# Substitutions in an antibody against an HxlR-family regulator

The target is an HxlR-family transcriptional regulator from the PVC group, possibly just one domain of it: MTNQIAAAKSKCPLTDLVDIIGGRWKVLALWRLIDGCKRFTELRRAMPGVTQKMLTQQLRQLEEDGLVTRKIYPQVPPKVEYRLTKTGEELCTLLVTLADWATLHMPALEAGKVTKKRMTETQEVIV

The starting antibody Fv: VH: QVQLQQSGPDVVRPGVSVKISCKGSGYDFTESNIHWVKQSHAKSLEWIGVIIPRLDLIKYNQKFKGKAAITVDKSSSTAYLELARLTSEDSAIYYCASKDSSDFEDYWGQGTSVTVSS VL: DIVLTQSPATLSVTPGDSVSLSCRASQTIGDDLHWYQQKSHESPRLLIKYATELASGIPSRFSGSGSGTDFTLSINSVETEDFGMYFCQQDDPLNITFGAGTKLELK

The predicted pose of the binder on its target:
Amino acid sequence: MTNQIAAAKSKCPLTDLVDIIGGRWKVLALWRLIDGCKRFTELRRAMPGVTQKMLTQQLRQLEEDGLVTRKIYPQVPPKVEYRLTKTGEELCTLLVTLADWATLHMPALEAGKVTKKRMTETQEVIV
Amino acid sequence: QVQLQQSGPDVVRPGVSVKISCKGSGYDFTESNIHWVKQSHAKSLEWIGVIIPRLDLIKYNQKFKGKAAITVDKSSSTAYLELARLTSEDSAIYYCASKDSSDFEDYWGQGTSVTVSS
Amino acid sequence: DIVLTQSPATLSVTPGDSVSLSCRASQTIGDDLHWYQQKSHESPRLLIKYATELASGIPSRFSGSGSGTDFTLSINSVETEDFGMYFCQQDDPLNITFGAGTKLELK
């Protein structure tokens, strides 16, 4: 066992969280599971642009991180559904709050970025 | 079998409140999501909001914030919709709907007619 | 919010006819589109889930197609019990919208 696991963790838990759930597909997959469990095809259909390979990889990583689990129904053919774990549910409740904040504030934040970029470009030309 | 039984029709005066109940049976109520939907005289359907008892989470359609209050009593498997400061625009049929996440099955209550009479 | 536009508003048909009902989303929603039937004095009933999947207990004369922004509900050989309202619905987990509906009625 190496120091790599210990060295990969930061002192800030939020940085570690971003590393775990960072990326559009992981967040969107979690979002699509808020209302309950879904089959792979249901998730893929709810995530425009995701490939089967990408979704498989994202779900496996979310399982390894303890945020998502599979529920297998013993039938022929087997039915497999993905759901949030209890930890995943707790995280998603916080993500809904963050999404509400983003909905309220992101238009203004994006407008500020556009304004700042224009001001920076104008100052560079003068210099 | 899954059933959602709603409270009976109400005729009320403008300005008062009404509270509609939706009692679930035949399934694990805490594993479902309970939606409320308004159907006006024009037959259009409007989503009011959802309560997810599993997450203790409530979300409202922005249009109904301040008008509607959704609650749940987990022990009695009953969800509630309260409508405040009623006007004639609130006269409608109100449905609860329970969505079973497995295979996207959903179940609807029979509807509750609310009539606001001046 | 996503706007769902259904057309036509009314279809008048004779039993045995085959019909198609349209639903168009204001932005891409993938396959996250469901179809409901509502008969007179009844609650809505799920017909088609995820644009194409027949719900439990729904006759095979109903079918759904489409993805992205354009969706179609087809009824092959309409029966008398099929008259009523048909709604499309998109299902963001915490934000649901409905189309205005298509009325299927006897000619």
């Amino acid at each position: 066992m190496t120091n790599q696991i210990a060295a990969a963790k930061s002192k800030c838990p939020l940085t570690d969280l971003v590393d775990i759930i960072g990326g559009r597909w992981k967040v969107l997959a979690l979002w699509r599971l808020i209302d309950g469990c879904k089959r792979f095809t249901e998730l893929r259909r709810a995530m425009p642009g995701v490939t089967q390979k990408m979704l498989t990889q994202q779900l496996r990583q979310l399982e390894e991180d303890g945020l998502v689990t599979r529920k297998i129904y013993p039938q022929v053919p087997p039915k497999v559904e993905y759901r949030l774990t209890k930890t995943g549910e707790e995280l998603c409740t916080l993500l809904v709050t963050l999404a509400d904040w983003a909905t309220l504030h992101m238009p203004a934040l994006e407008a500020g970025k556009v304004t700042k970029k224009r001001m920076t470009e104008t100052q560079e030309v003068i210099v | 079998q899954v059933q959602l039984q709603q409270s009976g029709p109400d005729v009320v005066r403008p300005g008062v409140s009404v509270k509609i109940s939706c009692k679930g049976s035949g399934y694990d109520f805490t594993e479902s999501n309970i939606h409320w939907v308004k159907q006006s005289h024009a037959k259009s359907l409007e989503w009011i909001g959802v309560i997810i008892p599993r997450l203790d989470l409530i979300k409202y359609n922005q249009k109904f914030k301040g008008k509607a209050a959704i609650t749940v009593d987990k022990s009695s498997s009953t969800a509630y919709l309260e409508l405040a400061r009623l006007t004639s625009e609130d006269s409608a049929i109100y449905y609860c709907a329970s969505k079973d996440s497995s295979d996207f099955e959903d179940y609807w209550g029979q509807g509750t007619s609310v009539t606001v009479s001046s | 919010d996503i706007v769902l536009t259904q057309s036509p508003a009314t279809l008048s048909v004779t039993p045995g006819d085959s019909v198609s009902l349209s639903c168009r989303a204001s932005q891409t929603i993938g396959d996250d589109l469901h179809w409901y039937q509502q008969k007179s004095h009844e609650s809505p009933r799920l017909l088609i889930k995820y644009a194409t999947e027949l719900a439990s207990g729904i006759p095979s004369r109903f079918s759904g197609s489409g993805s992205g922004t354009d969706f179609t509900l087809s009824i092959n050989s309409v029966e008398t019990e099929d008259f009523g309202m048909y709604f499309c619905q998109q299902d963001d987990p915490l934000n649901i919208t409905f189309g205005a509906g298509t009325k299927l009625e006897l000619k």

The site combines the target's nonpolar W31, I34 and V96 with a loop around D35 and many charged residues, including R32, R39, R45, E89 and D100. All structures and outcomes here come from prediction, not measurement.

Numbering is sequential along each chain, and residues without a heavy-chain or light-chain label belong to the target. Each mutant is built on and compared with the baseline, the best design so far.

## Heavy-chain L57W and D103S, light-chain T52V

Q: Heavy-chain L57 rests against V96, heavy-chain D103 forms a salt bridge with R39, and light-chain T52 has no steady contact. Which direction does binding move with these substitutions?

A: Downward, in the prediction. No reliable pose emerges, so contacts cannot explain the loss.

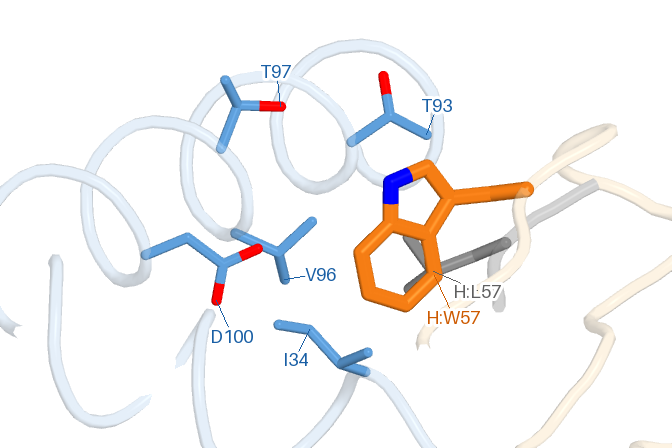
Heavy-chain L57W near target I34, V96 and D100, with the old side chain gray, the new one orange and target residues blue. These views use one predicted model apiece and draw its polar contacts as dashes; the text follows the consensus of the predictions, so the two can differ.

## Heavy-chain D103N, light-chain E53D and D91N

Q: Heavy-chain D103 pairs with R39 but lies near E42. Light-chain E53 pairs with R45, and light-chain D91 sits near the like-charged D35. Any binding benefit from changing all three?

A: Yes, a large predicted benefit, making this the baseline. Heavy-chain N103 only grazes the target. Light-chain D53 keeps the R45 salt bridge, light-chain N91 makes a backbone hydrogen bond with R32, and light-chain Y50 and T52 gain hydrogen bonds to R45. Less repulsion between acids may help, though no substitution is tested alone.

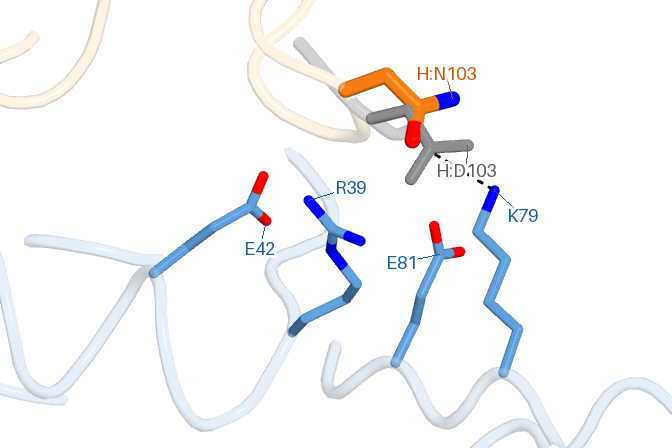
Heavy-chain D103N beside target R39, E42, K79 and E81.

## Heavy-chain S101G

Q: Heavy-chain S101, in CDR-H3, hydrogen-bonds to the backbone of G36 and C37 and touches K38. Is glycine an upgrade?

A: No, it's predicted to be a sideways move, so serine stays. Glycine only brushes that loop, suggesting the serine's contacts are dispensable.

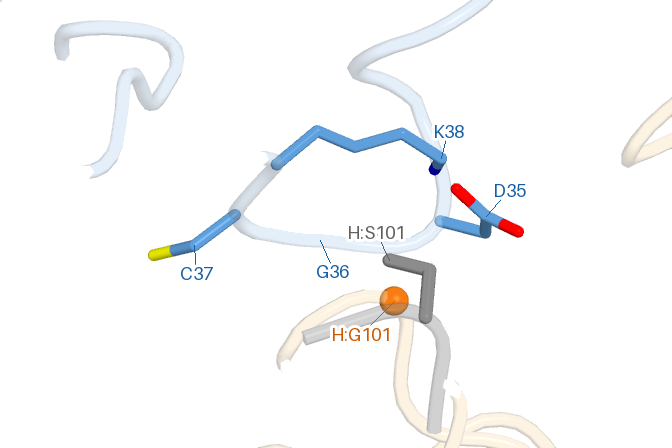
Heavy-chain S101G beside target D35, G36, C37 and K38.

## Heavy-chain I34M

Q: Heavy-chain I34, in CDR-H1, has no steady target contact. Where does methionine take binding?

A: Nowhere; the prediction stays flat and the baseline stands. Methionine also stays off the target, which probably explains the tolerance, although heavy-chain R54 loses its hydrogen bond to the backbone of target I34.

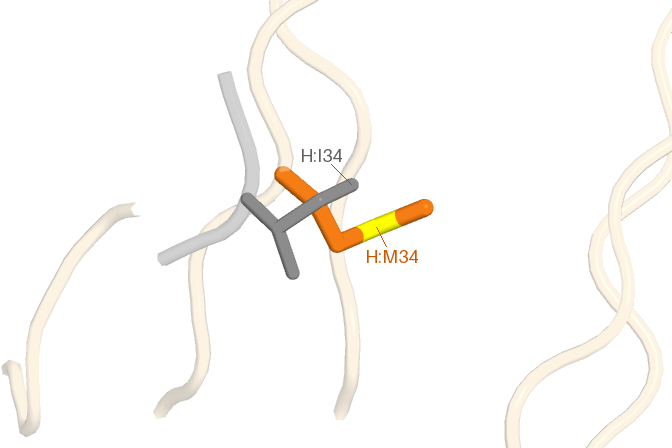
Heavy-chain I34M, with no target residue close enough to draw.

## Heavy-chain L55A

Q: Heavy-chain L55, in CDR-H2, leans against E89. Any benefit from alanine?

A: None. It's a large predicted liability. Alanine makes only a faint contact with T93. Leucine's bulk likely fills space against this helix that a methyl group cannot.

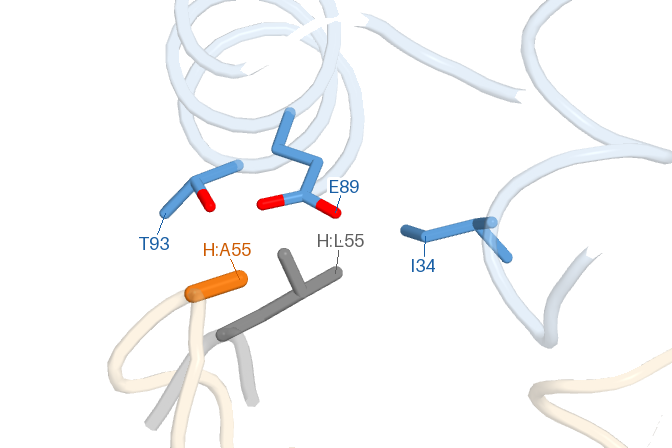
Heavy-chain L55A near target I34, E89 and T93.

## Heavy-chain S102R and N103T, light-chain D32E

Q: Heavy-chain S102 hydrogen-bonds to E81, and heavy-chain N103 is scarcely in contact. Light-chain D32 pairs with R32 and touches A46. Is this mutant an upgrade?

A: No, it's a predicted downgrade. Heavy-chain R102 lies against C37, heavy-chain T103 finds no steady partner, and light-chain E32 loses the salt bridge. Light-chain Y50 also lets go of R45. Any of these changes could contribute.

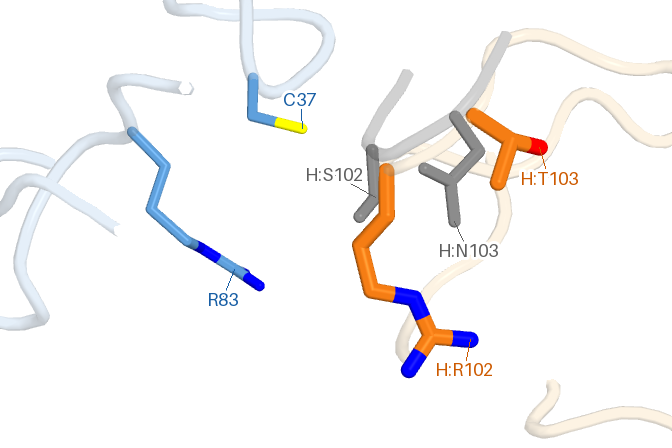
Heavy-chain S102R and N103T near target C37 and R83, with the old binder laid onto the new pose.

## Heavy-chain I52M, light-chain G30R and D32Q

Q: Heavy-chain I52 grazes I34, light-chain G30 grazes R45 and P48, and light-chain D32 pairs with R32. Which way does binding move?

A: Sharply downward, as modelled. Heavy-chain M52 settles against I34 and D35, and light-chain R30 against P48, but light-chain Q32 gives up the salt bridge. Losing an acid and adding a base near the target's arginines is one plausible cause.

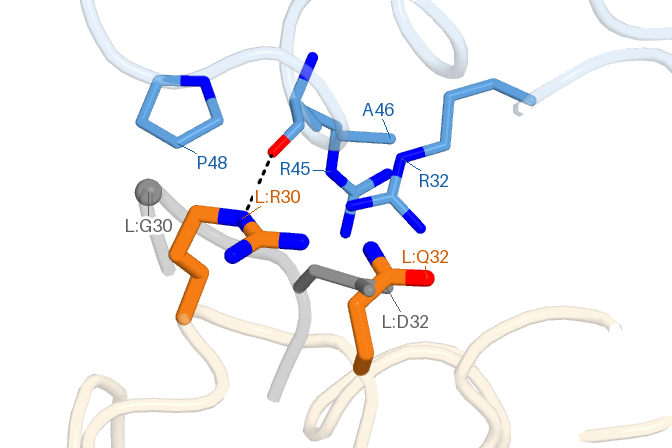
Light-chain D32Q and G30R near target R32, R45, A46 and P48.

## Heavy-chain K59L

Q: Heavy-chain K59 forms a salt bridge with D100. Does leucine bring any benefit?

A: None; it's a predicted liability. Leucine contacts V96, and heavy-chain K65 takes over pairing with D100. Apparently neither makes up for the original lysine's charge pair.

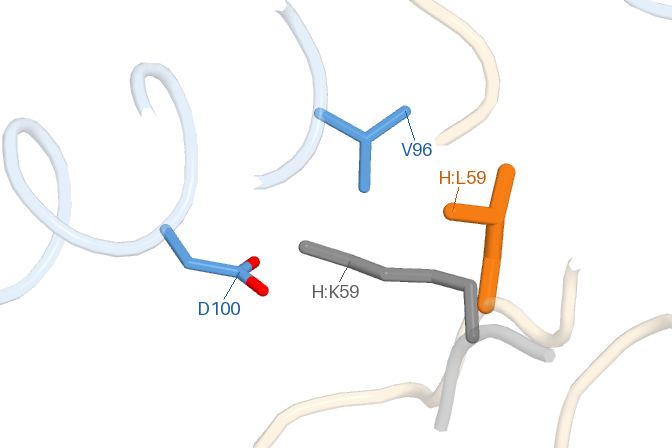
Heavy-chain K59L beside target V96 and D100.

## Heavy-chain L55S

Q: Heavy-chain L55 lies against E89. Is a small polar serine an upgrade?

A: No, it's a large predicted downgrade. Serine hardly reaches E89 or T93. Together with the alanine result, this suggests the position needs nonpolar bulk, even beside a charged residue.

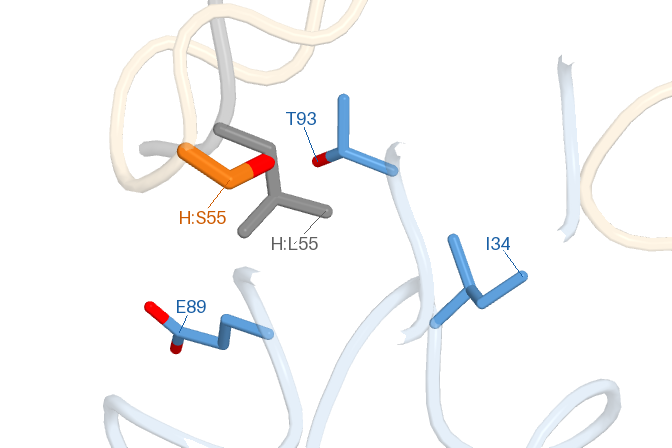
Heavy-chain L55S near target I34, E89 and T93.

## Heavy-chain S101A, light-chain Y50H and L94F

Q: Heavy-chain S101 hydrogen-bonds to G36 and C37. Light-chain Y50 lies against E42 and R45, and light-chain L94 against W31, I34 and V96. Where does binding go?

A: Far downward, in the prediction. Heavy-chain A101 touches G36 and light-chain F94 keeps leucine's partners, but light-chain H50 only skims R45. Light-chain E53D's neighbor T52 and light-chain D31 lose hydrogen bonds to R45, and light-chain D32 loses its R32 salt bridge. A looser hold on these arginines may be responsible.

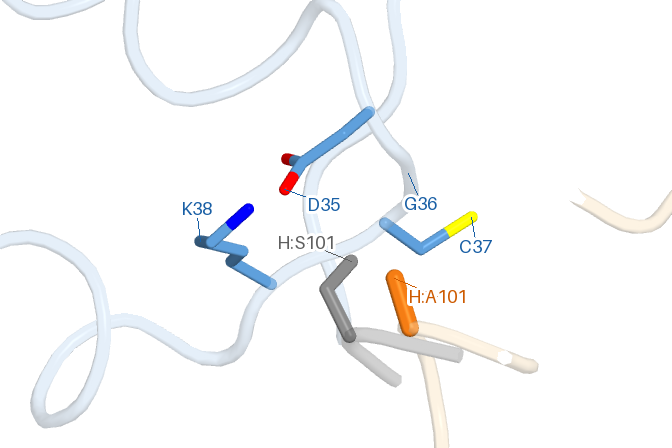
Heavy-chain S101A beside target D35, G36, C37 and K38.

## Heavy-chain N33S and N103D

Q: Heavy-chain N33 touches D35 and hydrogen-bonds to its backbone, while heavy-chain N103 grazes R39, E42 and K79. Any benefit from this pair?

A: Yes, a predicted benefit, and the pair joins the baseline. Heavy-chain S33 largely withdraws from D35, which heavy-chain I52 now contacts. The restored heavy-chain D103 forms salt bridges with R39 and K79, despite the nearby E81. Those pairings may drive the gain, though the serine could share the credit.

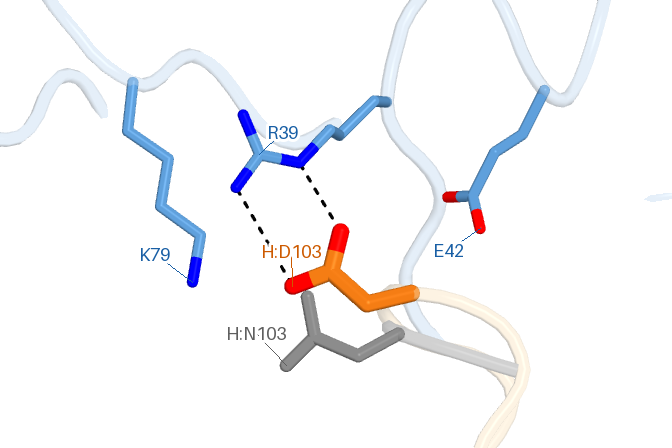
Heavy-chain N103D beside target R39, E42 and K79.

## Heavy-chain R54N, light-chain D92N

Q: Heavy-chain R54 pairs with E89 and hydrogen-bonds to the I34 backbone. Light-chain D92 hydrogen-bonds to W31. Are asparagines an upgrade?

A: No, they're a large predicted downgrade. Both make only marginal contact. The lost salt bridge and hydrogen bonds likely matter, but their shares cannot be separated.

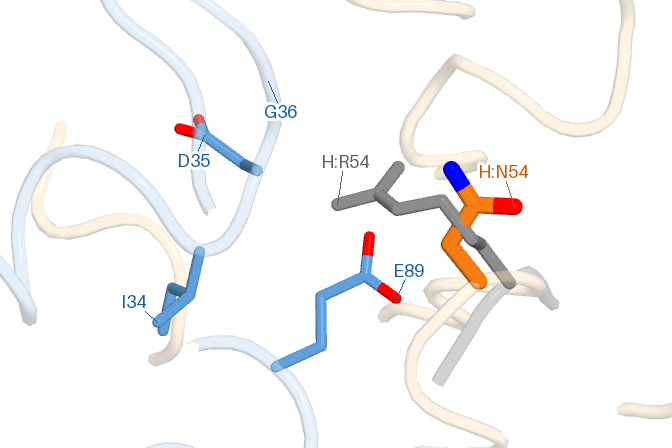
Heavy-chain R54N near target I34, D35, G36 and E89.

## Heavy-chain K59F, light-chain T28Q and P93E

Q: Heavy-chain K59 pairs with D100, light-chain T28 brushes P48, and light-chain P93 nestles against W31, R32 and D35. Which direction does binding move?

A: Steeply downward, as computed. Heavy-chain F59 trades the salt bridge for contact with V96, as leucine did. Light-chain Q28 has no steady partner, and light-chain E93 only grazes R32, whose salt bridge shifts from light-chain D32 to D92. Losing the proline's snug fit may compound the loss of the lysine.

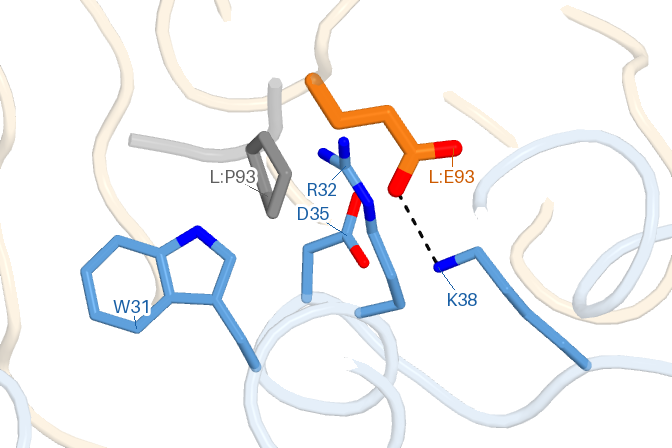
Light-chain P93E near target W31, R32, D35 and K38.

## Light-chain Y50E and D92R

Q: Light-chain Y50 rests on E42 and R45, and light-chain D92 hydrogen-bonds to W31. Any benefit from these substitutions?

A: None. Together they're a large predicted liability. Light-chain E50 pairs with R45 but sits near the acidic E42. Light-chain R92 loses the W31 bond and brushes R32. Like charges at either spot could outweigh the new salt bridge.

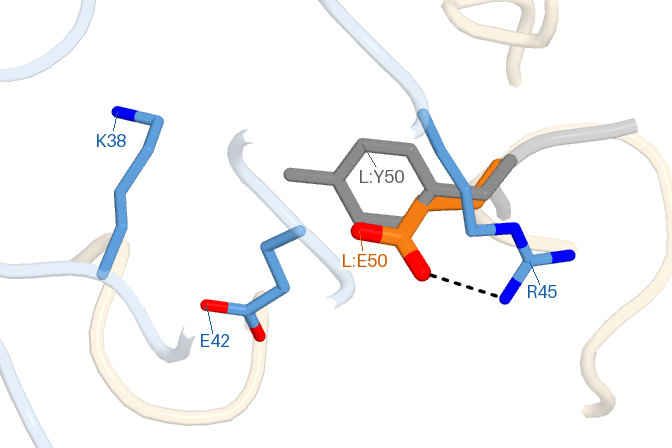
Light-chain Y50E near target K38, E42 and R45.

## Heavy-chain L57D and S102E

Q: Heavy-chain L57 contacts V96, and heavy-chain S102 hydrogen-bonds to E81. Are acids an upgrade here?

A: No, they're a large predicted downgrade, with no dependable pose to inspect. Charge beside nonpolar V96, or an acid facing E81, could be the trouble.

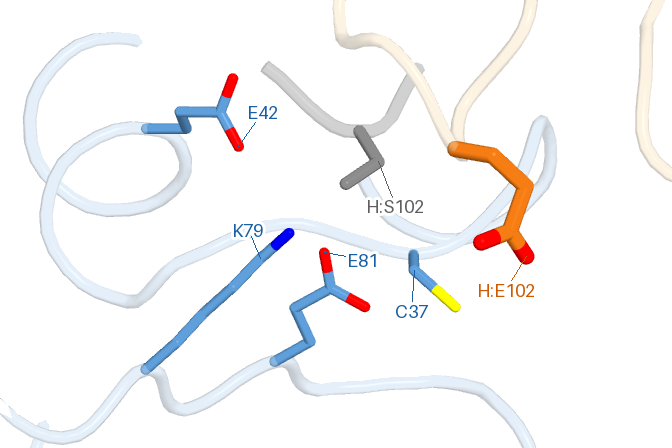
Heavy-chain S102E near target C37, E42, K79 and E81, with the mutant laid onto the earlier design's pose.

## Light-chain D31E

Q: Light-chain D31, in CDR-L1, lies against R45, with a salt bridge and a backbone hydrogen bond to it. Which way does glutamate move binding?

A: Upward, in the prediction, and it enters the baseline. Glutamate keeps the same contacts, while heavy-chain S102 gains a hydrogen bond to K79. The extra methylene may ease the reach to R45, but the contacts don't clearly explain the gain.

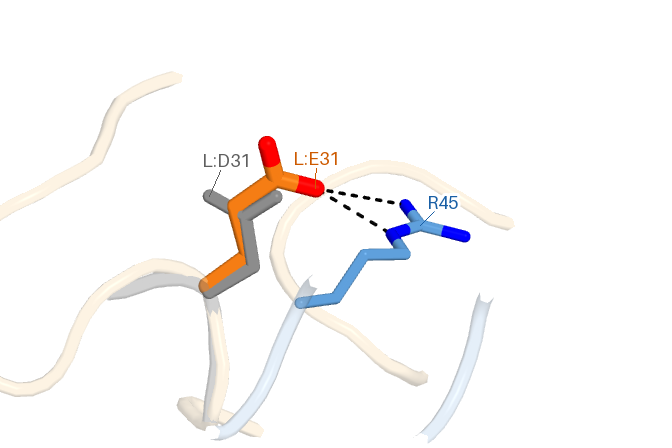
Light-chain D31E beside target R45.

## Light-chain G30Q

Q: Light-chain G30 lightly brushes R45 and P48. Any benefit from glutamine?

A: No predicted benefit, no harm, so glycine stays. Glutamine hydrogen-bonds to the R44 backbone and touches R45, M47 and P48. These additions seem to count for little.

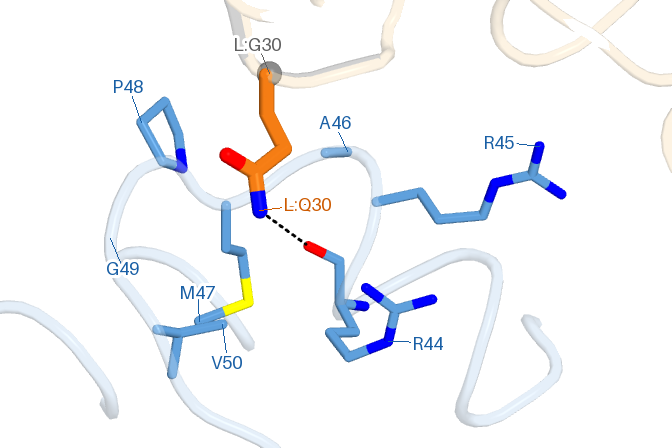
Light-chain G30Q near target R44, R45, M47 and P48.

## The resulting design

The best design carries heavy-chain N33S and light-chain D31E, E53D and D91N, with heavy-chain D103 back as it began. It is predicted to bind far better than the start, with a confidently modelled interface.

Its sequence: VH: QVQLQQSGPDVVRPGVSVKISCKGSGYDFTESSIHWVKQSHAKSLEWIGVIIPRLDLIKYNQKFKGKAAITVDKSSSTAYLELARLTSEDSAIYYCASKDSSDFEDYWGQGTSVTVSS VL: DIVLTQSPATLSVTPGDSVSLSCRASQTIGEDLHWYQQKSHESPRLLIKYATDLASGIPSRFSGSGSGTDFTLSINSVETEDFGMYFCQQNDPLNITFGAGTKLELK

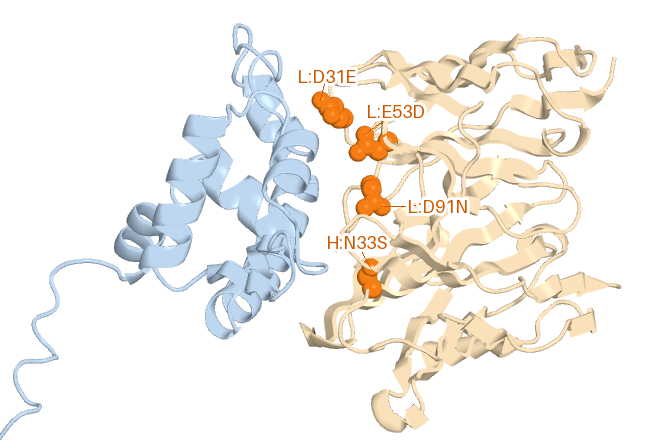
The final complex, with the target pale blue, the binder pale orange and side chains that differ from the start as orange spheres.

## What this target wants

Single substitutions give the clearest lessons. The predictions favor leucine's bulk at heavy-chain 55, against I34, E89 and T93; lysine at heavy-chain 59, facing D100; and glutamate over aspartate at light-chain 31, facing R45.

Combined substitutions give more tentative support to acids at light-chain 32 for R32, light-chain 53 for R45, and heavy-chain 103 for R39 and K79. They also favor heavy-chain R54 opposite E89, a small polar heavy-chain S102 near E81, light-chain Y50 against R45, and neutral light-chain N91 in place of an acid near D35. Heavy-chain L57 and light-chain P93 and L94 cover the nonpolar W31, I34 and V96 patch, with light-chain D92 hydrogen-bonding to W31.

The predictions argue against shrinking heavy-chain L55, trading salt bridges for nonpolar contact, and probably placing like charges together. Heavy-chain 34 and 101 and light-chain 30 each tolerate a substitution without a predicted gain.